Designing a minibinder against an OsmC family protein

Target, an OsmC family protein: MQSLPHVYKASASGGPDGPMPLDSPGLATLDTDAPAEFGGSGDYWSPETLLVGAVANCFILTFRALSRHAKLEWTSLAVAVEGTLNKTDSGLRFTHFEIRVQGDESMGEAHHAVLENAKKHCLITNSLLAECSLRIEGR

Starting binder, 93 residues: GHYSMDELMDELAEVMADEPYVLMVFLNVLREAKENPDPSEEQRKDIAFAILLARNIIEDFEEEYGGDDSPEVQHTRAVLQSLLEHLEELQAQ

Predicted starting complex, target first:
């Protein structure tokens, strides 16, 4: 068993124009660029969509782990996240993430409690200043 | 052995390092209880959920390691039991 701290690595490179490769040991290269509103082509993941994607990914992984330990069965979960970038007194930053989820038809109150706990205890959102909210679709 | 709440959080981080999603629940619940000793209704729900998880984790642990008296297993057992004891004490407040 590997003790804390856990260390994760990523690197990027690039020139003054064009997409930039993003690498991590053992992973396929991911091409990235600025989002269209900041001068990119709009064809690539950007720092903003990678951050929002990390929130969505961490949320599902947290729900999976908590459901397993709560002995709660489920089949599918769809997660969409909106991150709001806005000006503040201290500069431009993400101020809010809204996590929208659609569970399978078997999900009931016990599953919804786990969804709320996954939102509260997601380590990515807890590492960020932005506020986080959860919306369970079809409730 | 019995751990203080601060000692428990340190020991949990050591023995549950491979379960970060669950570890986050326990550390958050214990930290919130330390900072807000008069629990809100939401804190009480969080404590109840943590107890459910802790009981299931202990059950699974003993199913896999019950009868293993190695120092590492006994240490983990002691930490998990201390976690459940603290959570049950918090629930009873």
């Amino acid at each position: 068993m590997q003790s804390l701290p856990h260390v994760y690595k990523a690197s990027a490179s690039g020139g003054p124009d064009g997409p930039m490769p993003l690498d991590s040991p053992g992973l396929a290269t991911l091409d990235t660029d600025a989002p269209a509103e900041f001068g990119g082509s709009g064809d690539y993941w950007s720092p903003e969509t990678l951050l929002v994607g990390a929130v969505a990914n961490c949320f599902i992984l947290t729900f999976r782990a908590l459901s397993r330990h709560a002995k709660l069965e489920w089949t599918s979960l769809a997660v969409a996240v909106e991150g709001t970038l806005n000006k503040t007194d201290s500069g431009l930053r993400f101020t809010h993430f809204e996590i929208r989820v659609q569970g399978d038809e078997s999900m009931g109150e016990a599953h919804h409690a786990v969804l709320e706990n996954a939102k509260k205890h997601c380590l990515i959102t807890n590492s960020l200043l932005a506020e986080c909210s959860l919306r369970i679709e079809g409730r | 052995g019995h751990y203080s709440m601060d000692e428990l959080m340190d020991e949990l981080a050591e023995v549950m390092a491979d379960e970060p999603y669950v570890l986050m629940v326990f550390l958050n619940v214990l930290r919130e209880a330390k900072e807000n000793p008069d629990p809100s209704e939401e804190q009480r729900k969080d404590i109840a959920f943590a107890i459910l998880l802790a009981r299931n984790i202990i059950e699974d642990f003993e199913e896999e390691y019950g009868g293993d008296d190695s120092p590492e297993v006994q240490h983990t057992r002691a930490v998990l039991q201390s976690l459940l004891e603290h959570l049950e004490e918090l629930q009873a407040q």

The site spans two largely helical stretches of the target, around Leu61 to Lys71 and Val114 to Asn126, plus its N-terminal tail. The binder meets them with its second and third helices and the loop before helix 2. All structures and binding changes here are a model's predictions, not measurements. Each trial mutates the incumbent, the best design so far, and is compared with it. Residues belong to the binder unless marked as the target's.

Q: What does Tyr21Lys + Asp60Pro do?

A: It ranks lower. Lys21 keeps most of the tyrosine's contacts but loses target Leu123. Pro60 gives up a salt bridge to target Lys71 and may also distort helix 3.

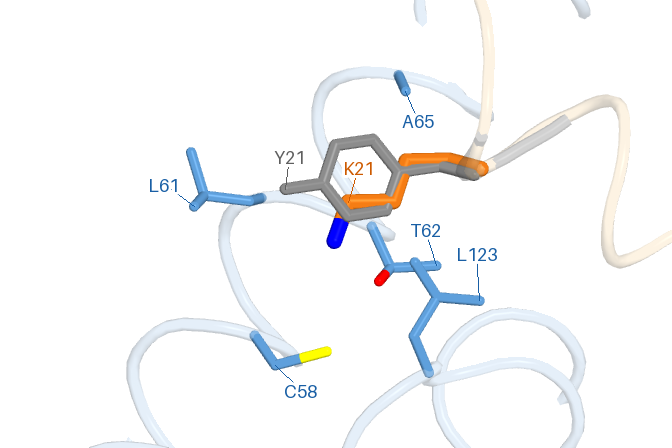
Tyr21Lys beside target Leu61, Thr62, Ala65 and Leu123, with the old side chain gray, the new one orange and the target's residues blue. Each close-up shows one of several predicted models, with close polar atoms joined by dashes; the text goes by what most predictions agree on, which may be fewer bonds.

Q: How does Asp46Glu + Phe49Tyr fare?

A: The predicted effect is strongly negative. Glu46 preserves the salt bridge to target Lys120, while Tyr49, also on helix 3, loses target Leu66. Its added hydroxyl may suit that nonpolar neighbour poorly.

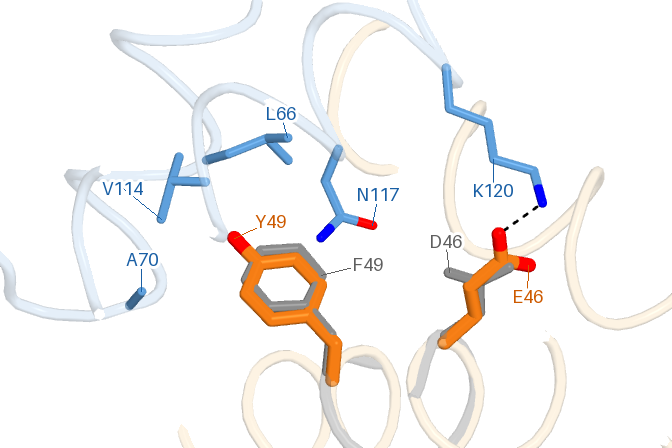
Phe49Tyr + Asp46Glu near target Leu66, Val114, Asn117 and Lys120.

Q: What about Glu19Asp + Val22His + Glu42Tyr + Asn56Met?

A: It ranks far lower, and the model cannot place the binder reliably. Glu19, Val22 and Asn56 all met target His69, and Glu42 paired with target Lys120. Disturbing so much around one histidine may be costly.

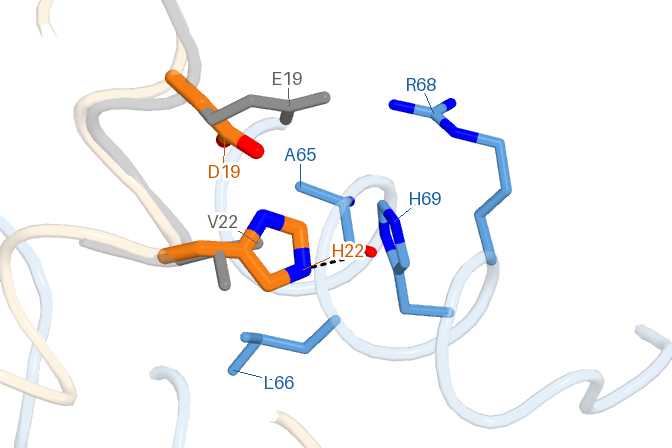
Val22His + Glu19Asp near target Arg68 and His69.

Q: What follows from Tyr21Glu + Val25Phe?

A: The design is predicted to bind more tightly and becomes the incumbent. On helix 2, Phe25 lies against target Leu66 and His121 as valine did, perhaps filling the space better, while Glu21 loses target Leu123. Elsewhere, Phe49 gains target Ala70 and Asp46 stops packing against target Lys120. The two mutations' contributions cannot be separated.

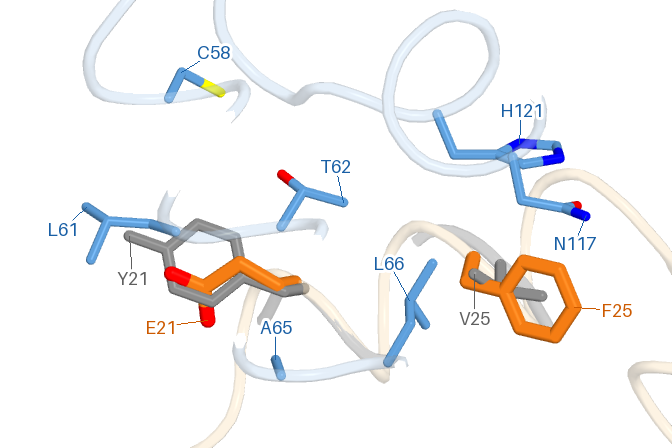
Tyr21Glu + Val25Phe with target Leu61, Thr62, Leu66 and His121.

Q: Where does Ala17Ile + Glu42Gly rank?

A: Lower than the incumbent. In the loop, Ile17 touches more of the target's tail but loses alanine's backbone hydrogen bond to target His6. Gly42 removes only a glancing contact with target Lys120, though glycine could loosen the helix.

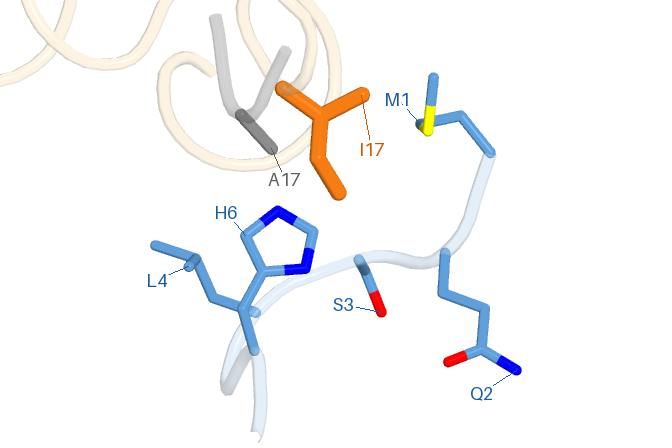
Ala17Ile beside target Gln2, Ser3 and His6.

Q: What happens with Glu21Ala + Val22Ala?

A: Predicted binding weakens. Glu21 reached target Leu61, Thr62 and Ala65, whereas Ala21 reaches only the threonine. Position 22, already in light contact, now just grazes target His69. The short side chains probably cover too little of this helix.

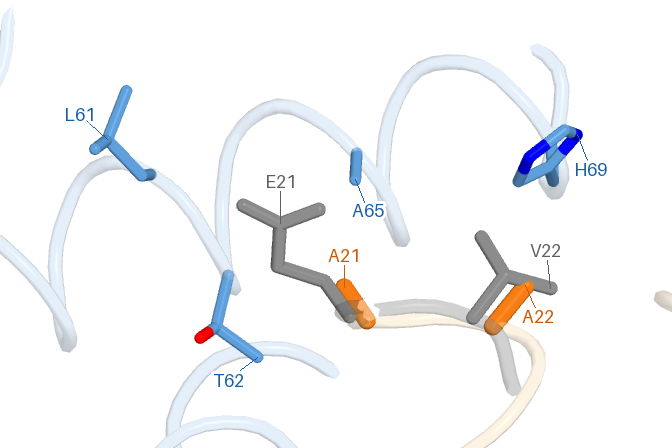
Glu21Ala + Val22Ala facing target Leu61, Thr62, Ala65 and His69.

Q: And Asp18Ile + Glu21Tyr + Val22Thr + Leu53Thr?

A: This ranks far lower. Tyr21 trades target Ala65 for Leu123, Thr22 rests on target His69, and Ile18 has no lasting contact. Thr53 loses target Ala70, Glu19 its hydrogen bond to target His69, and Phe49 its contact with target Asn117. Polar threonines may be poor substitutes in a nonpolar patch.

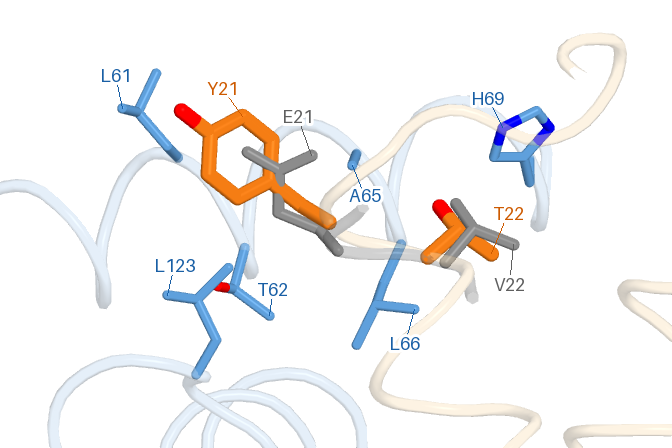
Glu21Tyr + Val22Thr with target Leu61, Thr62, His69 and Leu123.

Q: What is the effect of Met24Val + Phe49Arg?

A: The predicted effect is large and negative. Phe49 nestled among target Leu66, Ala70, Val114 and Asn117; arginine only skims the area, plausibly because its charge resists burial. Val24 keeps target Leu123 but loses target Asn126. A new hydrogen bond from Asp46 to target Asn117 does not compensate.

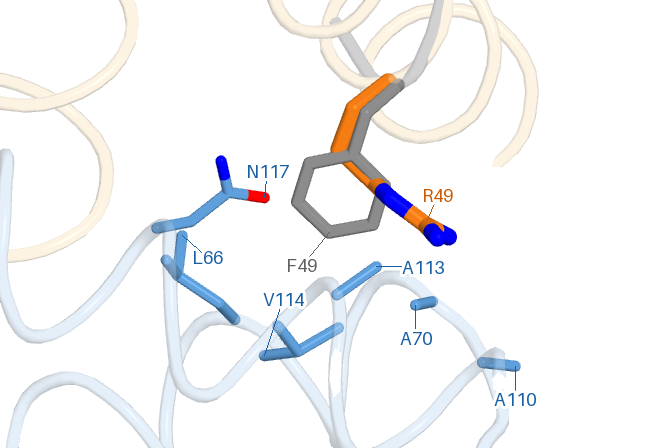
Phe49Arg among target Leu66, Ala70, Val114 and Asn117.

Q: How does Ala17Leu + Ile57Val compare?

A: It is predicted to bind much more weakly. Leu17 touches target Ser3 and Leu4 but, like isoleucine, loses the backbone hydrogen bond to target His6, suggesting that bulk here shifts the loop or tail. Val57, though shorter, still meets target His69.

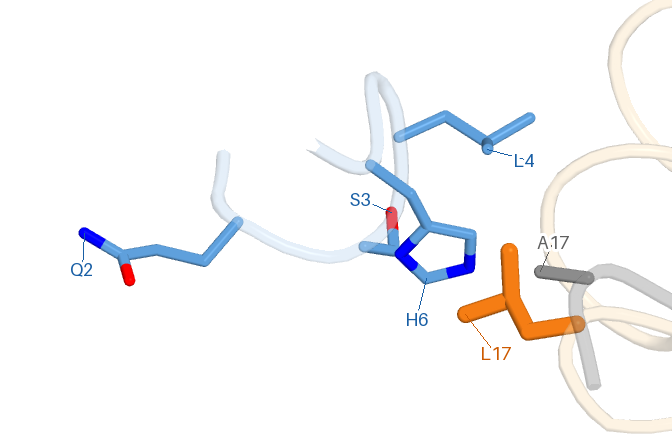
Ala17Leu alongside target Ser3, Leu4 and His6.

Q: What comes of Val22Met + Leu53Lys?

A: It ranks far lower, with no dependable bound arrangement. Leu53 covered target His69 and Ala70, and Val22 brushed the same histidine. Added charge and bulk may both be unwelcome there, but no new contacts are available to check this.

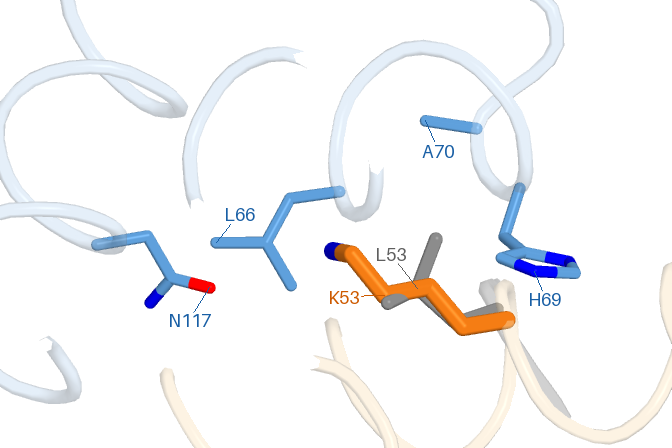
Leu53Lys near target Leu66, His69 and Ala70.

Q: What does Phe49Gln + Asn56Asp do?

A: Its predicted effect is strongly negative, and the binder's placement is again uncertain. Glutamine replaces a well-packed ring with a polar amide. Asn56 hydrogen-bonded to the backbone of target His69, and aspartate could not take its place as a donor.

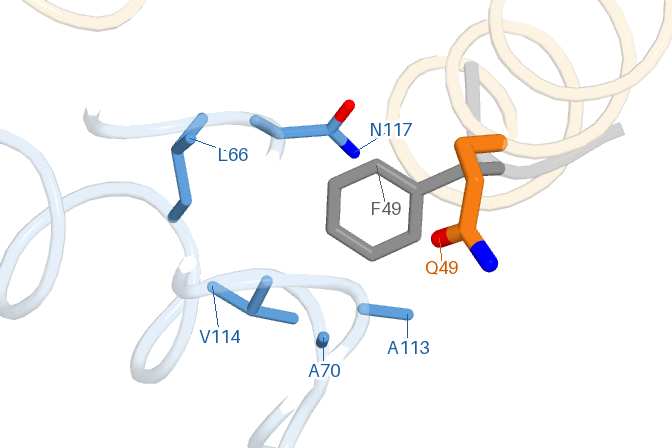
Phe49Gln among target Leu66, Ala70, Val114 and Asn117.

Q: What about Glu21Tyr + Met24Asn?

A: It ranks higher and becomes the incumbent. Tyr21 exchanges target Ala65 for Leu123. Where methionine simply lay against target Leu123 and Asn126, Asn24 keeps the leucine contact and hydrogen-bonds to target Asn126 and the backbone of target His121. Asn28 also gains a bond to target Asn126. This polar network may explain the gain, although the tyrosine could contribute.

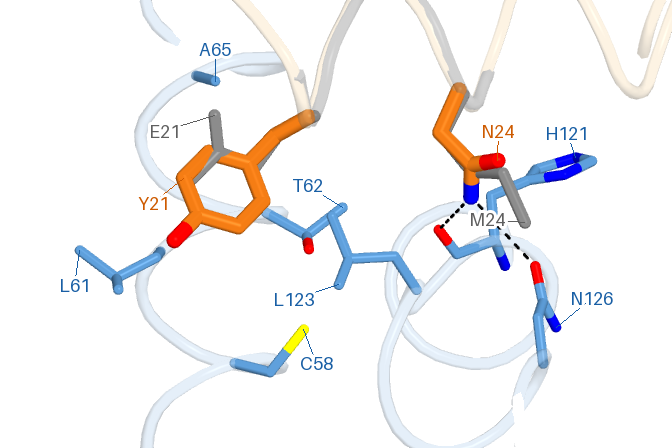
Glu21Tyr + Met24Asn with target Leu61, His121, Leu123 and Asn126.

Q: How does Glu42Asp + Asp46Ser + Phe49Leu + Ala78Leu fare?

A: The predicted effect is positive, and all four mutations are carried forward. Positions 42 and 46 surrender their salt bridges to target Lys120, and Ser46 hydrogen-bonds to target Asn117. Leu49 keeps target Val114 and Asn117 but leaves target Leu66 and Ala70, which Leu53 and Leu52 respectively pick up. Phe25 gains target Asn117, Asn24 loses its bond to target Asn126, and Leu78, on helix 4, makes no stable contact. A smaller, still nonpolar residue at 49 may let helix 3 settle closer, though this trial does not isolate it.

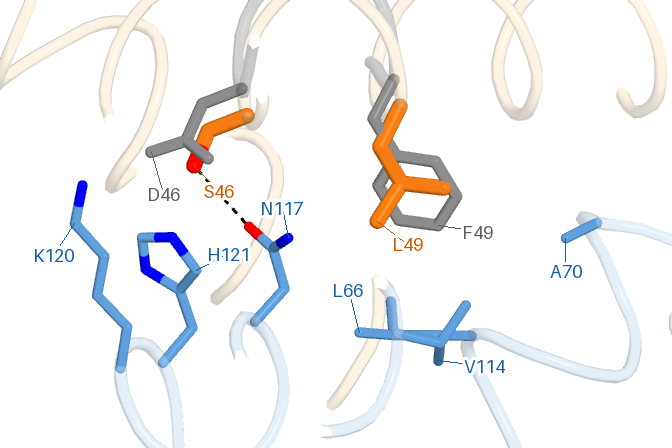
Phe49Leu + Asp46Ser near target Leu66, Val114, Asn117 and Lys120.

Q: Where does Glu11Lys + Asp18Gly rank?

A: About level, so the incumbent stays. Position 11, on helix 1, has no steady partner either way. Gly18 drops the contact with target Met1, which appears dispensable.

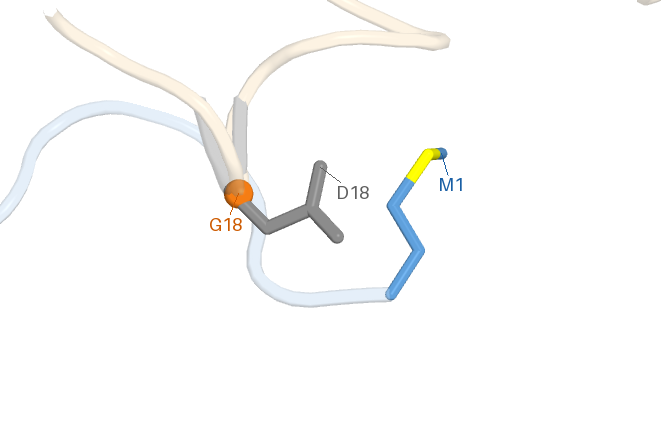
Asp18Gly beside target Met1.

Q: What happens with Asn24Leu + Asn28His?

A: The variant is predicted to bind more weakly. Leu24 rests on target Leu123 and His28 on target His121 and Asn126, but both asparagines' hydrogen bonds to target His121 vanish. Ala17 also loses the target's tail, and Tyr21 loses target Leu123. Gains elsewhere, including a bond from Ser46 to target His121, apparently fall short of replacing them.

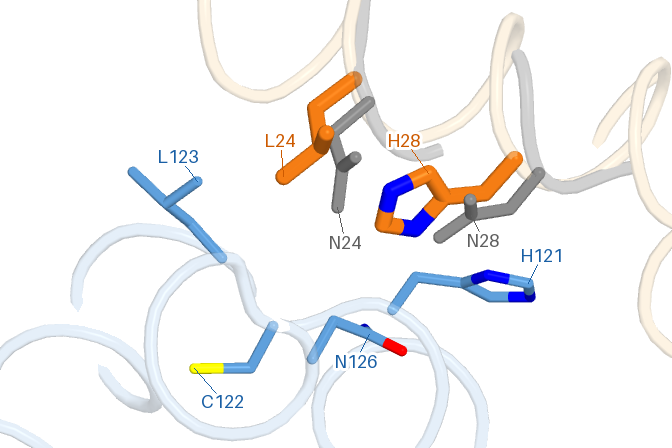
Asn24Leu + Asn28His facing target His121, Leu123 and Asn126.

Q: And Gly1Ser + Asp18Gly?

A: The predicted effect is roughly neutral, and neither mutation is kept. Position 1 stays off the interface, while Gly18 trades target Met1 for a faint touch on target Gln2.

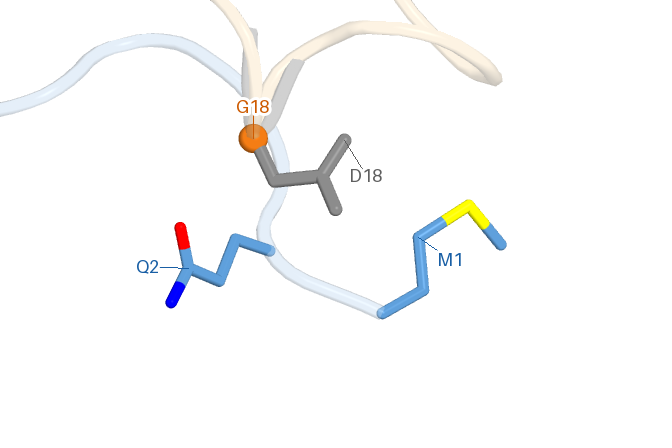
Asp18Gly near target Met1 and Gln2.

The best design overall carries Met24Asn + Val25Phe + Glu42Asp + Asp46Ser + Phe49Leu + Ala78Leu, with position 21 back at tyrosine. It ranks far higher than the start, and its interface is modelled with confidence.

Final binder: GHYSMDELMDELAEVMADEPYVLNFFLNVLREAKENPDPSEDQRKSIALAILLARNIIEDFEEEYGGDDSPEVQHTRLVLQSLLEHLEELQAQ

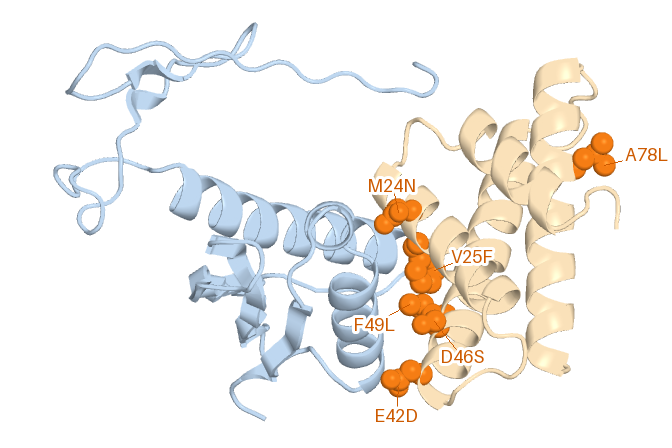
The whole final complex, with the target pale blue, the binder pale orange and side chains that differ from the start as orange spheres.

Against this target, the predictions favor a nonpolar centre: Phe25 against target Leu66 and His121, Leu49 against target Val114, and Leu52 and Leu53 around target Ala70. Beside it, Tyr21 covers target Leu61, Thr62 and Leu123, while Val22 and Ile57 meet target His69. Around that centre they favor hydrogen bonds: Asn24 and Asn28 to target His121, Ser46 to target Asn117, Glu19 and Asn56 to target His69, and the backbone of a small Ala17 to target His6. Glu32 and Asp60 add salt bridges to target Lys120 and Lys71, respectively. Positions 1, 11 and 18 appear tolerant.

The predictions disfavor polar or charged residues at 49 and 53, bulk at 17, alanine at 21, proline at 60, and the replacements tried for Val22 and the interface asparagines. Because every trial combines mutations, these preferences are inferences from patterns across variants.